Q: What is the starting design, and how does it sit on its target?

A: It is a 94-residue minibinder against a YlxR domain-containing protein from Cyanophyceae.

Target: MKTNYRRCLSCRRIAPKSEFLRIIRVHPSKTIQLDQGMGRSAYVCPCASCLKTAQHKNRLGRALKVKIPDDIYDQLWERVKNVS

Starting binder: NFLFEIAKYYIEKLFKKYGLPEKLEKLEDFMKEFFSPETISEEDTPDMLFFQAPDPFQEVVNKSGLSEKDKEKIFENLRKIVRIVYEEWKKLHQ

The target presents a strongly basic surface. The binder's second helix lies against target Arg25, His27 and Arg40, and the following loop reaches target Arg62 and Lys65. Its third helix meets target Arg6, Lys17, Arg22 and Ser41, while the fourth covers the target's N-terminus. All structures and effects on binding here are computed, and none has been tested experimentally.

Q: What happens when the binder takes the swaps Glu33Ser, Glu43Asp and Glu59Val?

A: Predicted affinity is far lower, and the design has no reliable docking position. Glu33 forms salt bridges with target Arg25 and Lys30, which neutral serine cannot do. Asp43 has less reach toward target Arg62, and Val59 puts a branched side chain beside target Met38. The starting design remains the running best.

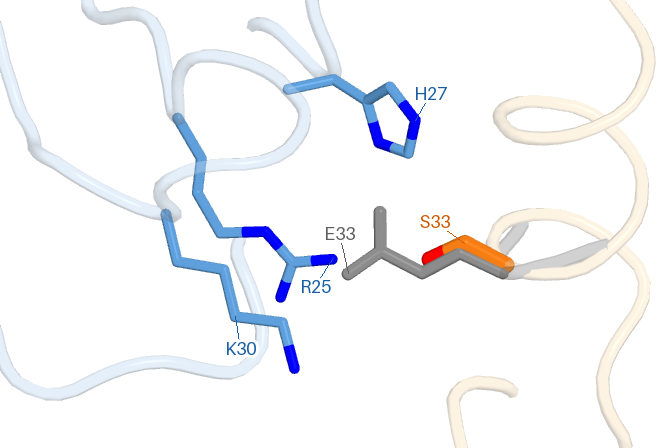
Glu33Ser on the earlier pose near target Arg25, His27 and Lys30, with the old side chain gray, the new one orange and target residues blue. Only one of the repeated predictions is pictured each time, with dashes for its possible hydrogen bonds; the discussion ignores those that don't recur across predictions.

Q: And Asp29Ser with Gln58Glu?

A: This pair is expected to enhance affinity greatly and becomes the running best. Ser29 still rests on target His27 and adds hydrogen bonds to it. Glu58 trades hydrogen bonds with target Thr3 and Arg6 for salt bridges with Arg6 and Lys17, plausibly a better match for this positive patch. Binder Glu76 also gains a hydrogen bond to the backbone of target Met1, though three salt bridges elsewhere disappear. Either swap could be responsible.

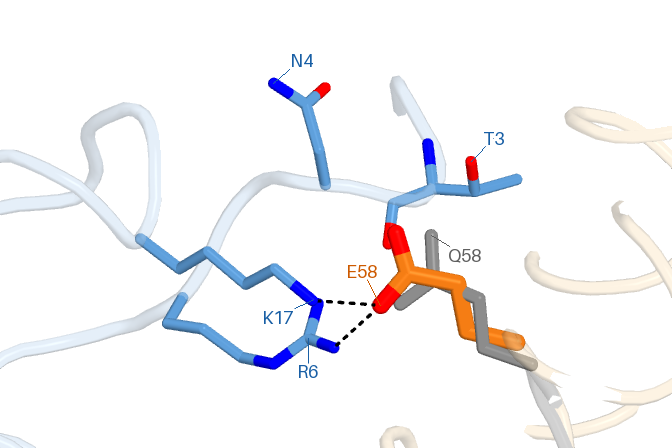
Gln58Glu with target Thr3, Arg6 and Lys17.

Q: What about Glu33Lys, Met48Phe and Phe51Tyr?

A: They are predicted to diminish binding sharply, leaving no dependable pose. Lys33 puts a positive charge where glutamate pairs with target Arg25, so repulsion is a likely contributor. The other swaps add bulk near target Arg7 and a hydroxyl to the ring lying on target Met1, Arg6 and Arg7.

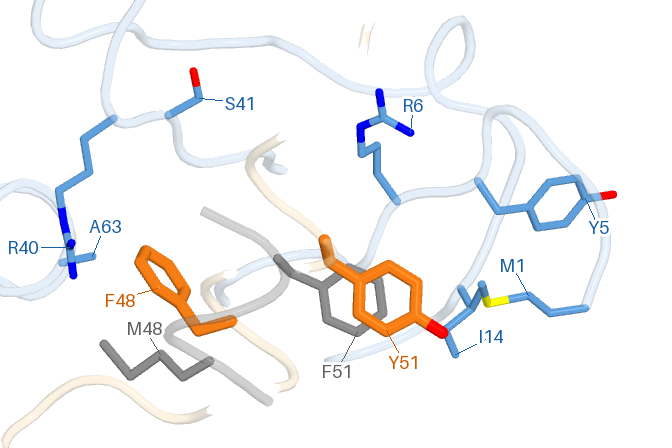
Phe51Tyr and Met48Phe with target Met1, Arg6 and Arg40.

Q: How do Glu33Leu, Phe50Ile and Gln52Ser fare?

A: Predicted affinity is much lower, and the binder's placement is uncertain. Leucine cannot pair with target Arg25, and Ile50 replaces a ring resting on target Met1. Serine is probably too short to copy Gln52, which hydrogen-bonds to target Arg40 and lies against Ser41 and Ala63.

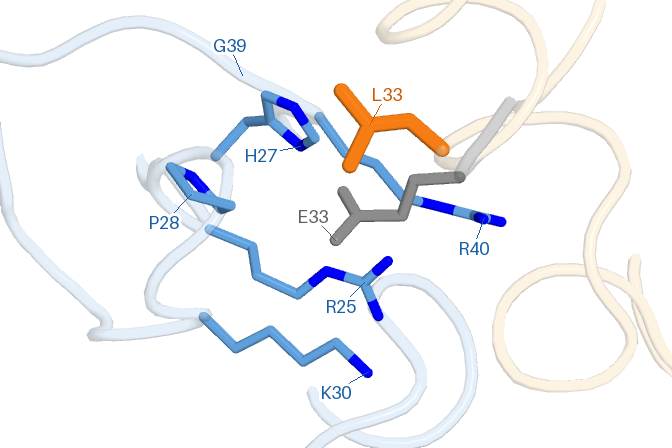
Glu33Leu on the earlier pose, near target Arg25 and His27.

Q: What of Phe30Pro, Glu59Arg and Glu72Asp?

A: The set is predicted to be highly deleterious, with no convincing complex. Phe30 contacts target His27, Gly39 and Arg40, and its backbone hydrogen-bonds to His27. Proline removes the ring and may distort the helix. Arg59 adds positive charge facing a basic target, and Asp72 shortens a side chain touching target Met1 and Lys2.

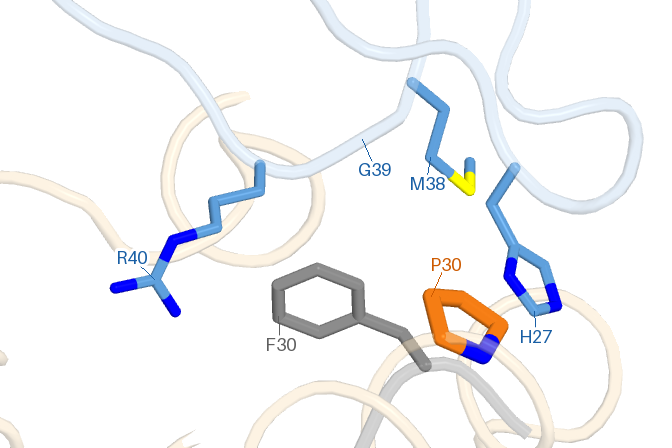
Phe30Pro with target His27, Gly39 and Arg40.

Q: And Glu33Pro with Glu72Lys?

A: These are expected to reduce affinity greatly, and no clear pose emerges. Pro33 gives up the acid facing target Arg25 and the backbone NH that a helix normally uses. Lys72 may also be repelled by target Lys2.

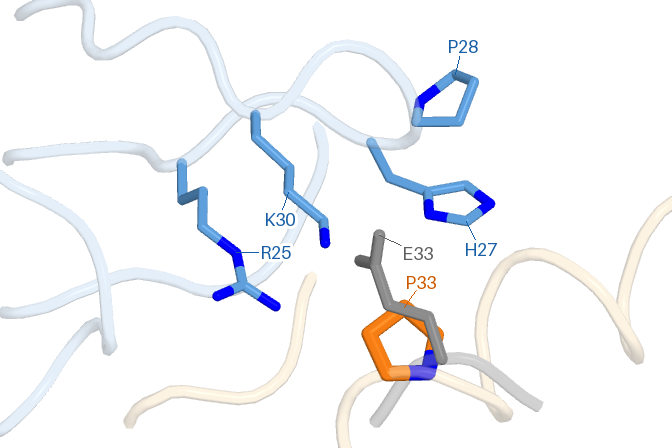
Glu33Pro on the earlier pose, near target Arg25 and His27.

Q: What follows from Asp55Lys, Phe75Leu and Glu76Ser?

A: Predicted affinity is far lower, without a trustworthy docking position. Asp55 bridges target Arg6 and Arg22 and hydrogen-bonds to Ser41 and Tyr43, so lysine there would probably be repelled. The other swaps shrink the side chains that meet target Thr3 and Met1.

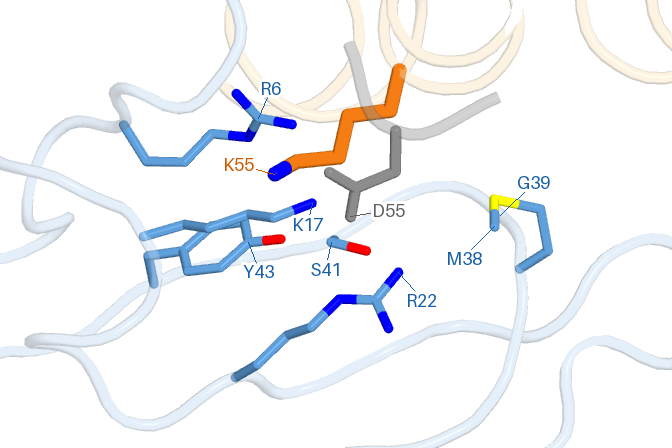
Asp55Lys on the earlier pose, near target Arg6, Arg22 and Tyr43.

Q: What about Asp47Glu, Lys71Glu and Glu76Val?

A: They are predicted to diminish binding considerably, although the binder still docks. Positions 47 and 71 only graze target Arg7 and Thr3, before and after. Val76 loses the hydrogen bond to the backbone of target Met1, and packing on target Lys2, Thr3 and Ser41 thins. These small losses only partly explain so large a drop.

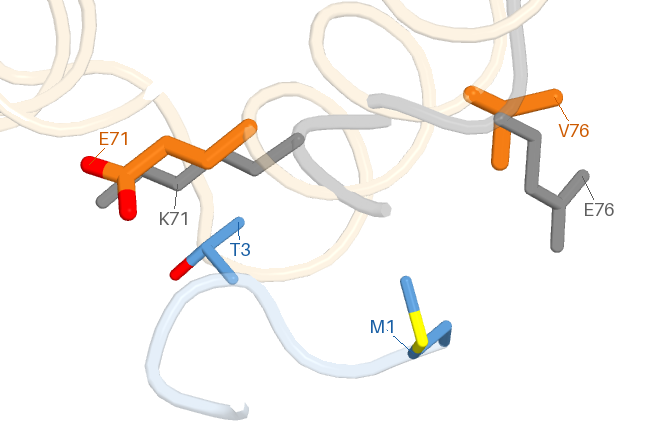
Glu76Val and Lys71Glu with target Met1 and Thr3.

Q: How does a design with Ile40Glu, Asp44Ala and Gln52Asn do?

A: Its predicted affinity is much lower, and the binder shifts. Ala44 loses the salt bridge to target Lys65. The shorter Asn52 reaches the backbone of target Ser41 and rests on Tyr43, but gives up Arg40 and Ala63. Binder position 40 makes no lasting contact either way. Binder Phe34 and Thr39 also let go of target Arg40, and a new salt bridge to target Arg59 apparently cannot compensate.

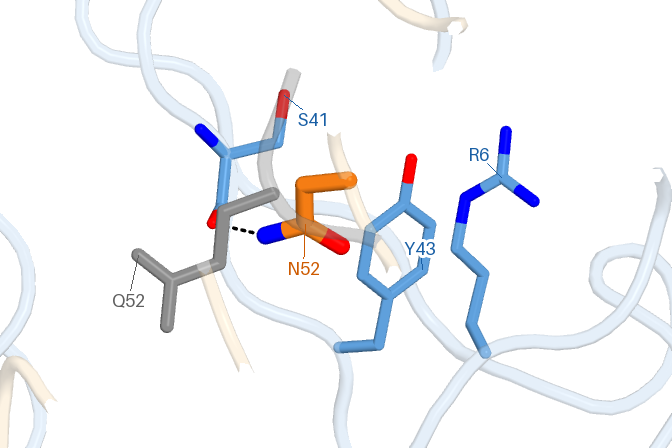
Gln52Asn with target Arg6, Ser41 and Tyr43, the old binder laid onto the new pose.

Q: And Ser29Ala, Met48Trp and Lys71Leu?

A: The prediction is strongly deleterious, with the pose left unresolved. Alanine lacks the hydroxyl that Ser29 offers target His27. Met48 only brushes target Arg7, but bulky tryptophan may not fit there. Lys71 has little contact to lose.

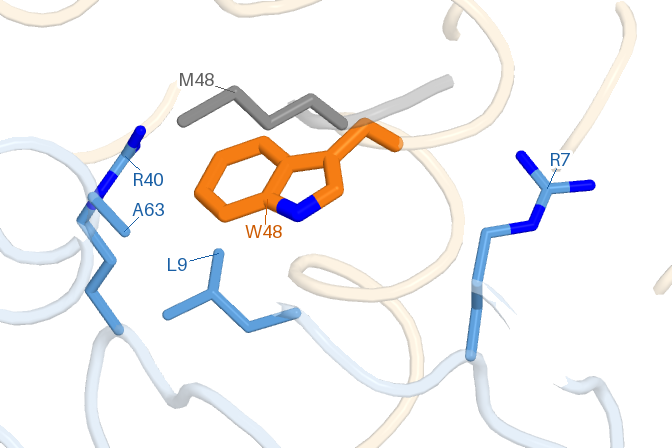
Met48Trp with target Arg7, Leu9 and Arg40.

Q: What do Glu33His, Asp47Leu and Lys71Gln do?

A: They are expected to reduce affinity steeply, and the design finds no settled position. Histidine is mostly neutral, a poor substitute in the salt bridge with target Arg25. Positions 47 and 71 are marginal contacts, though Leu47 removes another acid near target Arg7.

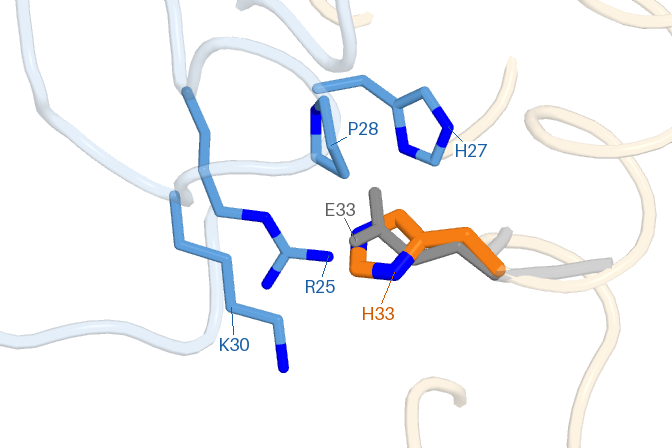
Glu33His on the earlier pose, near target Arg25 and His27.

Q: What about Glu33Ala, Phe51Tyr and Gln52Gly?

A: Predicted affinity is again far lower, with no reliable complex. The side chains that bond to target Arg25 and Arg40 vanish together, and glycine may loosen the third helix. The share of Tyr51, beside target Arg6, cannot be separated out.

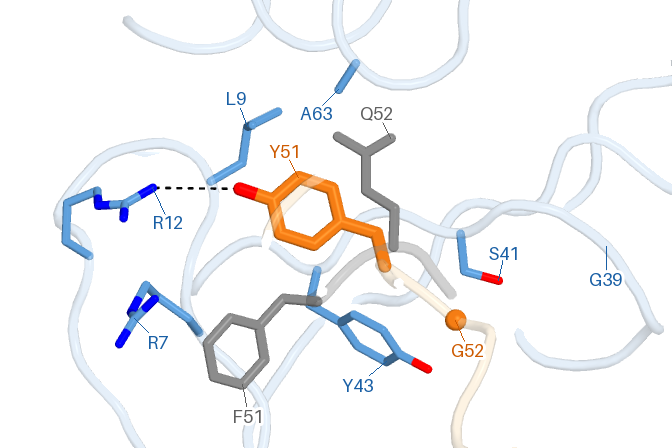
Phe51Tyr and Gln52Gly with target Arg7, Ser41 and Ala63.

Q: And Ser41Lys with Pro56Leu?

A: This pair is predicted to diminish binding severely, leaving the placement in doubt. Binder Ser41 sits close to target Lys65, where another lysine would bring like charges together. Pro56 rests on target Met38, and leucine may crowd that spot or alter the backbone.

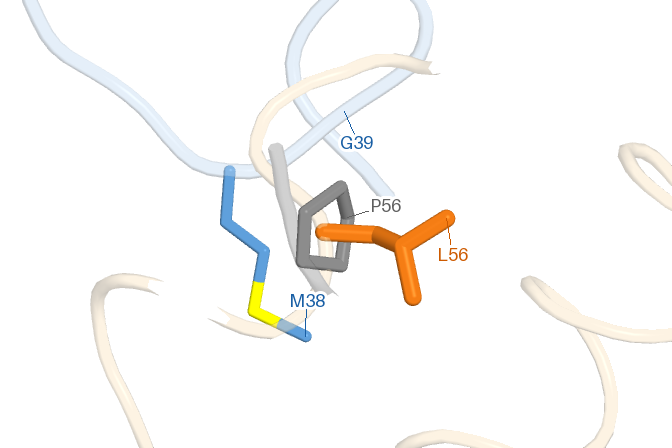
Pro56Leu with target Met38 and Gly39.

Q: How do Thr39Ser, Ile40Met and Glu59Asn compare?

A: They are predicted to boost binding, and this design becomes the running best. Ser39 keeps the backbone hydrogen bond to target Arg40, Met40 just reaches target Lys65, and Asn59 settles against target Met38, which glutamate only skims. Binder Asp55 regains its salt bridge to target Lys17 but loses its hydrogen bond to Ser41, while binder Gln52 stops packing against target Arg40. No single swap can be credited.

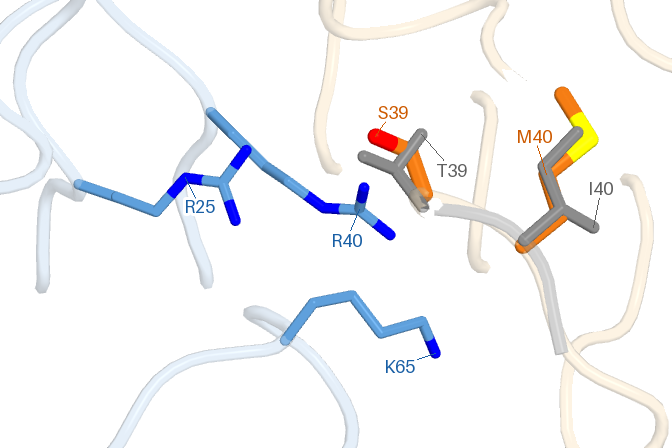
Thr39Ser and Ile40Met with target Arg25, Arg40 and Lys65.

Q: What happens with Phe34Tyr and Ser39Asp?

A: Predicted affinity is lower. Asp39 adds salt bridges to target Arg25 and Arg40, and binder Asp44 gains one to Arg40. However, Tyr34 keeps little of phenylalanine's contact with that arginine, and binder Phe30 leaves it too. Aromatic packing on target Arg40 may be worth more than extra charge pairs.

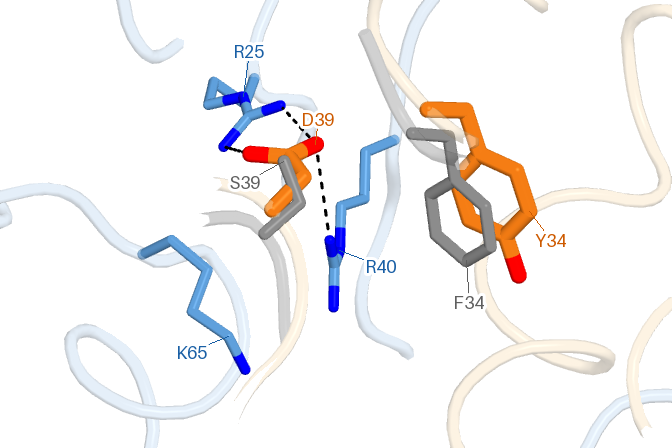
Ser39Asp and Phe34Tyr with target Arg25, Arg40 and Lys65.

Q: And Glu33Leu, Phe51Leu and Asp55Pro?

A: Together they are predicted to be very deleterious, and no credible pose remains. They remove the acids that pair with target Arg25, Arg6, Lys17 and Arg22, along with the ring covering target Met1, Arg6 and Arg7. Proline may also disturb the third helix.

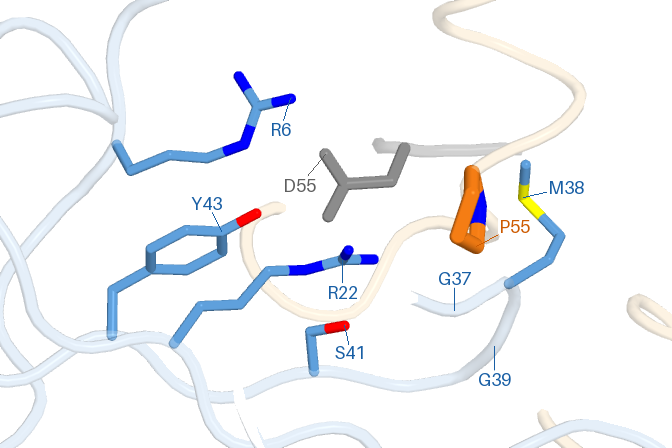
Asp55Pro on the earlier pose, near target Arg6, Arg22 and Tyr43.

Q: What about Phe51Tyr, Pro56Gly and Lys71Ala?

A: These are expected to reduce affinity, though the binder stays docked. Tyr51 keeps phenylalanine's contacts with target Met1, Arg6 and Arg7, and position 71 remains peripheral. Gly56 loses most of the contact with target Met38 and adds flexibility, making it a plausible cause.

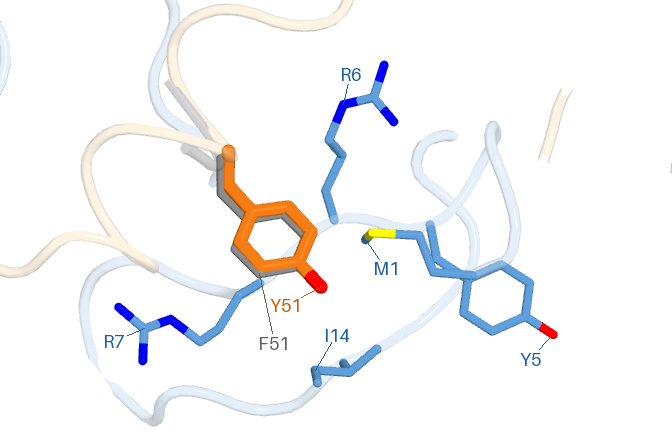
Phe51Tyr with target Met1, Arg6 and Arg7.

Q: How do Glu33Asp, Pro54Ala and Glu72Val fare?

A: Predicted affinity is higher, making this the running best. Asp33 keeps the salt bridge to target Arg25 and adds one to Lys30, while losing the hydrogen bond to His27. Ala54 still lies on target Arg6 and may suit the helix better than proline. Val72 touches target Met1 but no longer Lys2, and binder Phe50 leaves Met1. The gain belongs to the three swaps jointly.

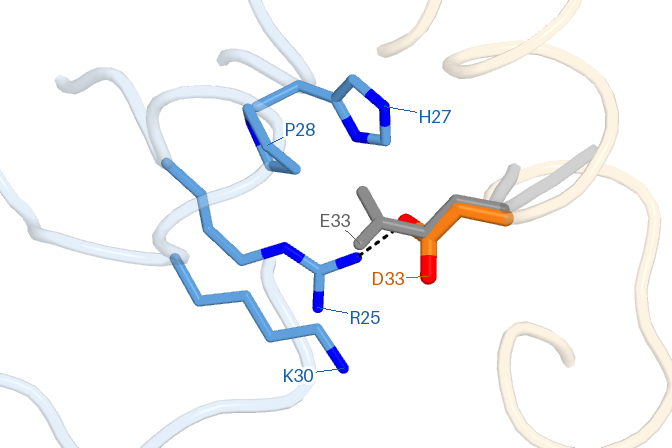
Glu33Asp with target Arg25, His27 and Lys30.

Q: Which design is best overall?

A: That one, with a confidently modelled interface and far higher predicted affinity than the start. It carries Asp29Ser, Glu33Asp, Thr39Ser, Ile40Met, Pro54Ala, Gln58Glu, Glu59Asn and Glu72Val.

Final binder: NFLFEIAKYYIEKLFKKYGLPEKLEKLESFMKDFFSPESMSEEDTPDMLFFQAADPFENVVNKSGLSEKDKVKIFENLRKIVRIVYEEWKKLHQ

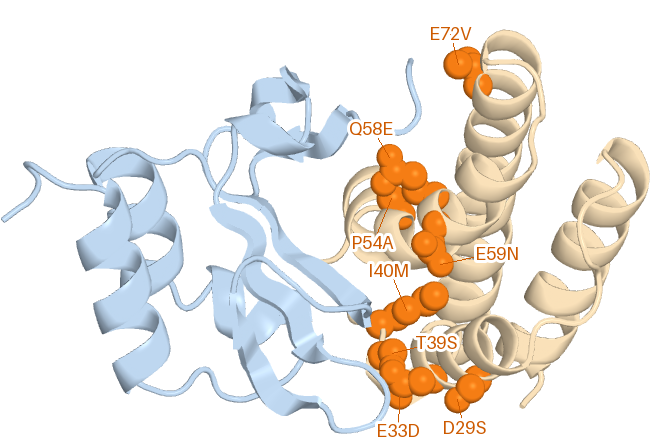
The whole final complex, with the target pale blue, the binder pale orange and side chains that differ from the start as orange spheres.

Q: What does this target want from a binder?

A: The predictions favor well-placed acids: binder Asp33 against target Arg25 and Lys30, Asp55 and Glu58 against the cluster of Arg6, Lys17 and Arg22, and Glu43 and Asp44 against Arg62 and Lys65. Every design without an acid at 33 or 55 loses its pose, though always alongside other swaps.

Between the charges, they favor phenylalanine at binder positions 30 and 34 over target Arg40, and an aromatic ring at 51 over target Met1, Arg6 and Arg7. Gln52 supplies a long polar side chain reaching target Arg40 and Ala63, Ser29 hydrogen-bonds to target His27, and Pro56 and Asn59 fit against target Met38.

They disfavor new positive charges facing the basic surface, large aromatics at 48, shorter side chains at 52, and proline at 30, 33 or 55. Since no swap appears alone, these preferences are inferences. Extra salt bridges are not enough either: the predictions favor acids that leave the neighboring packing intact.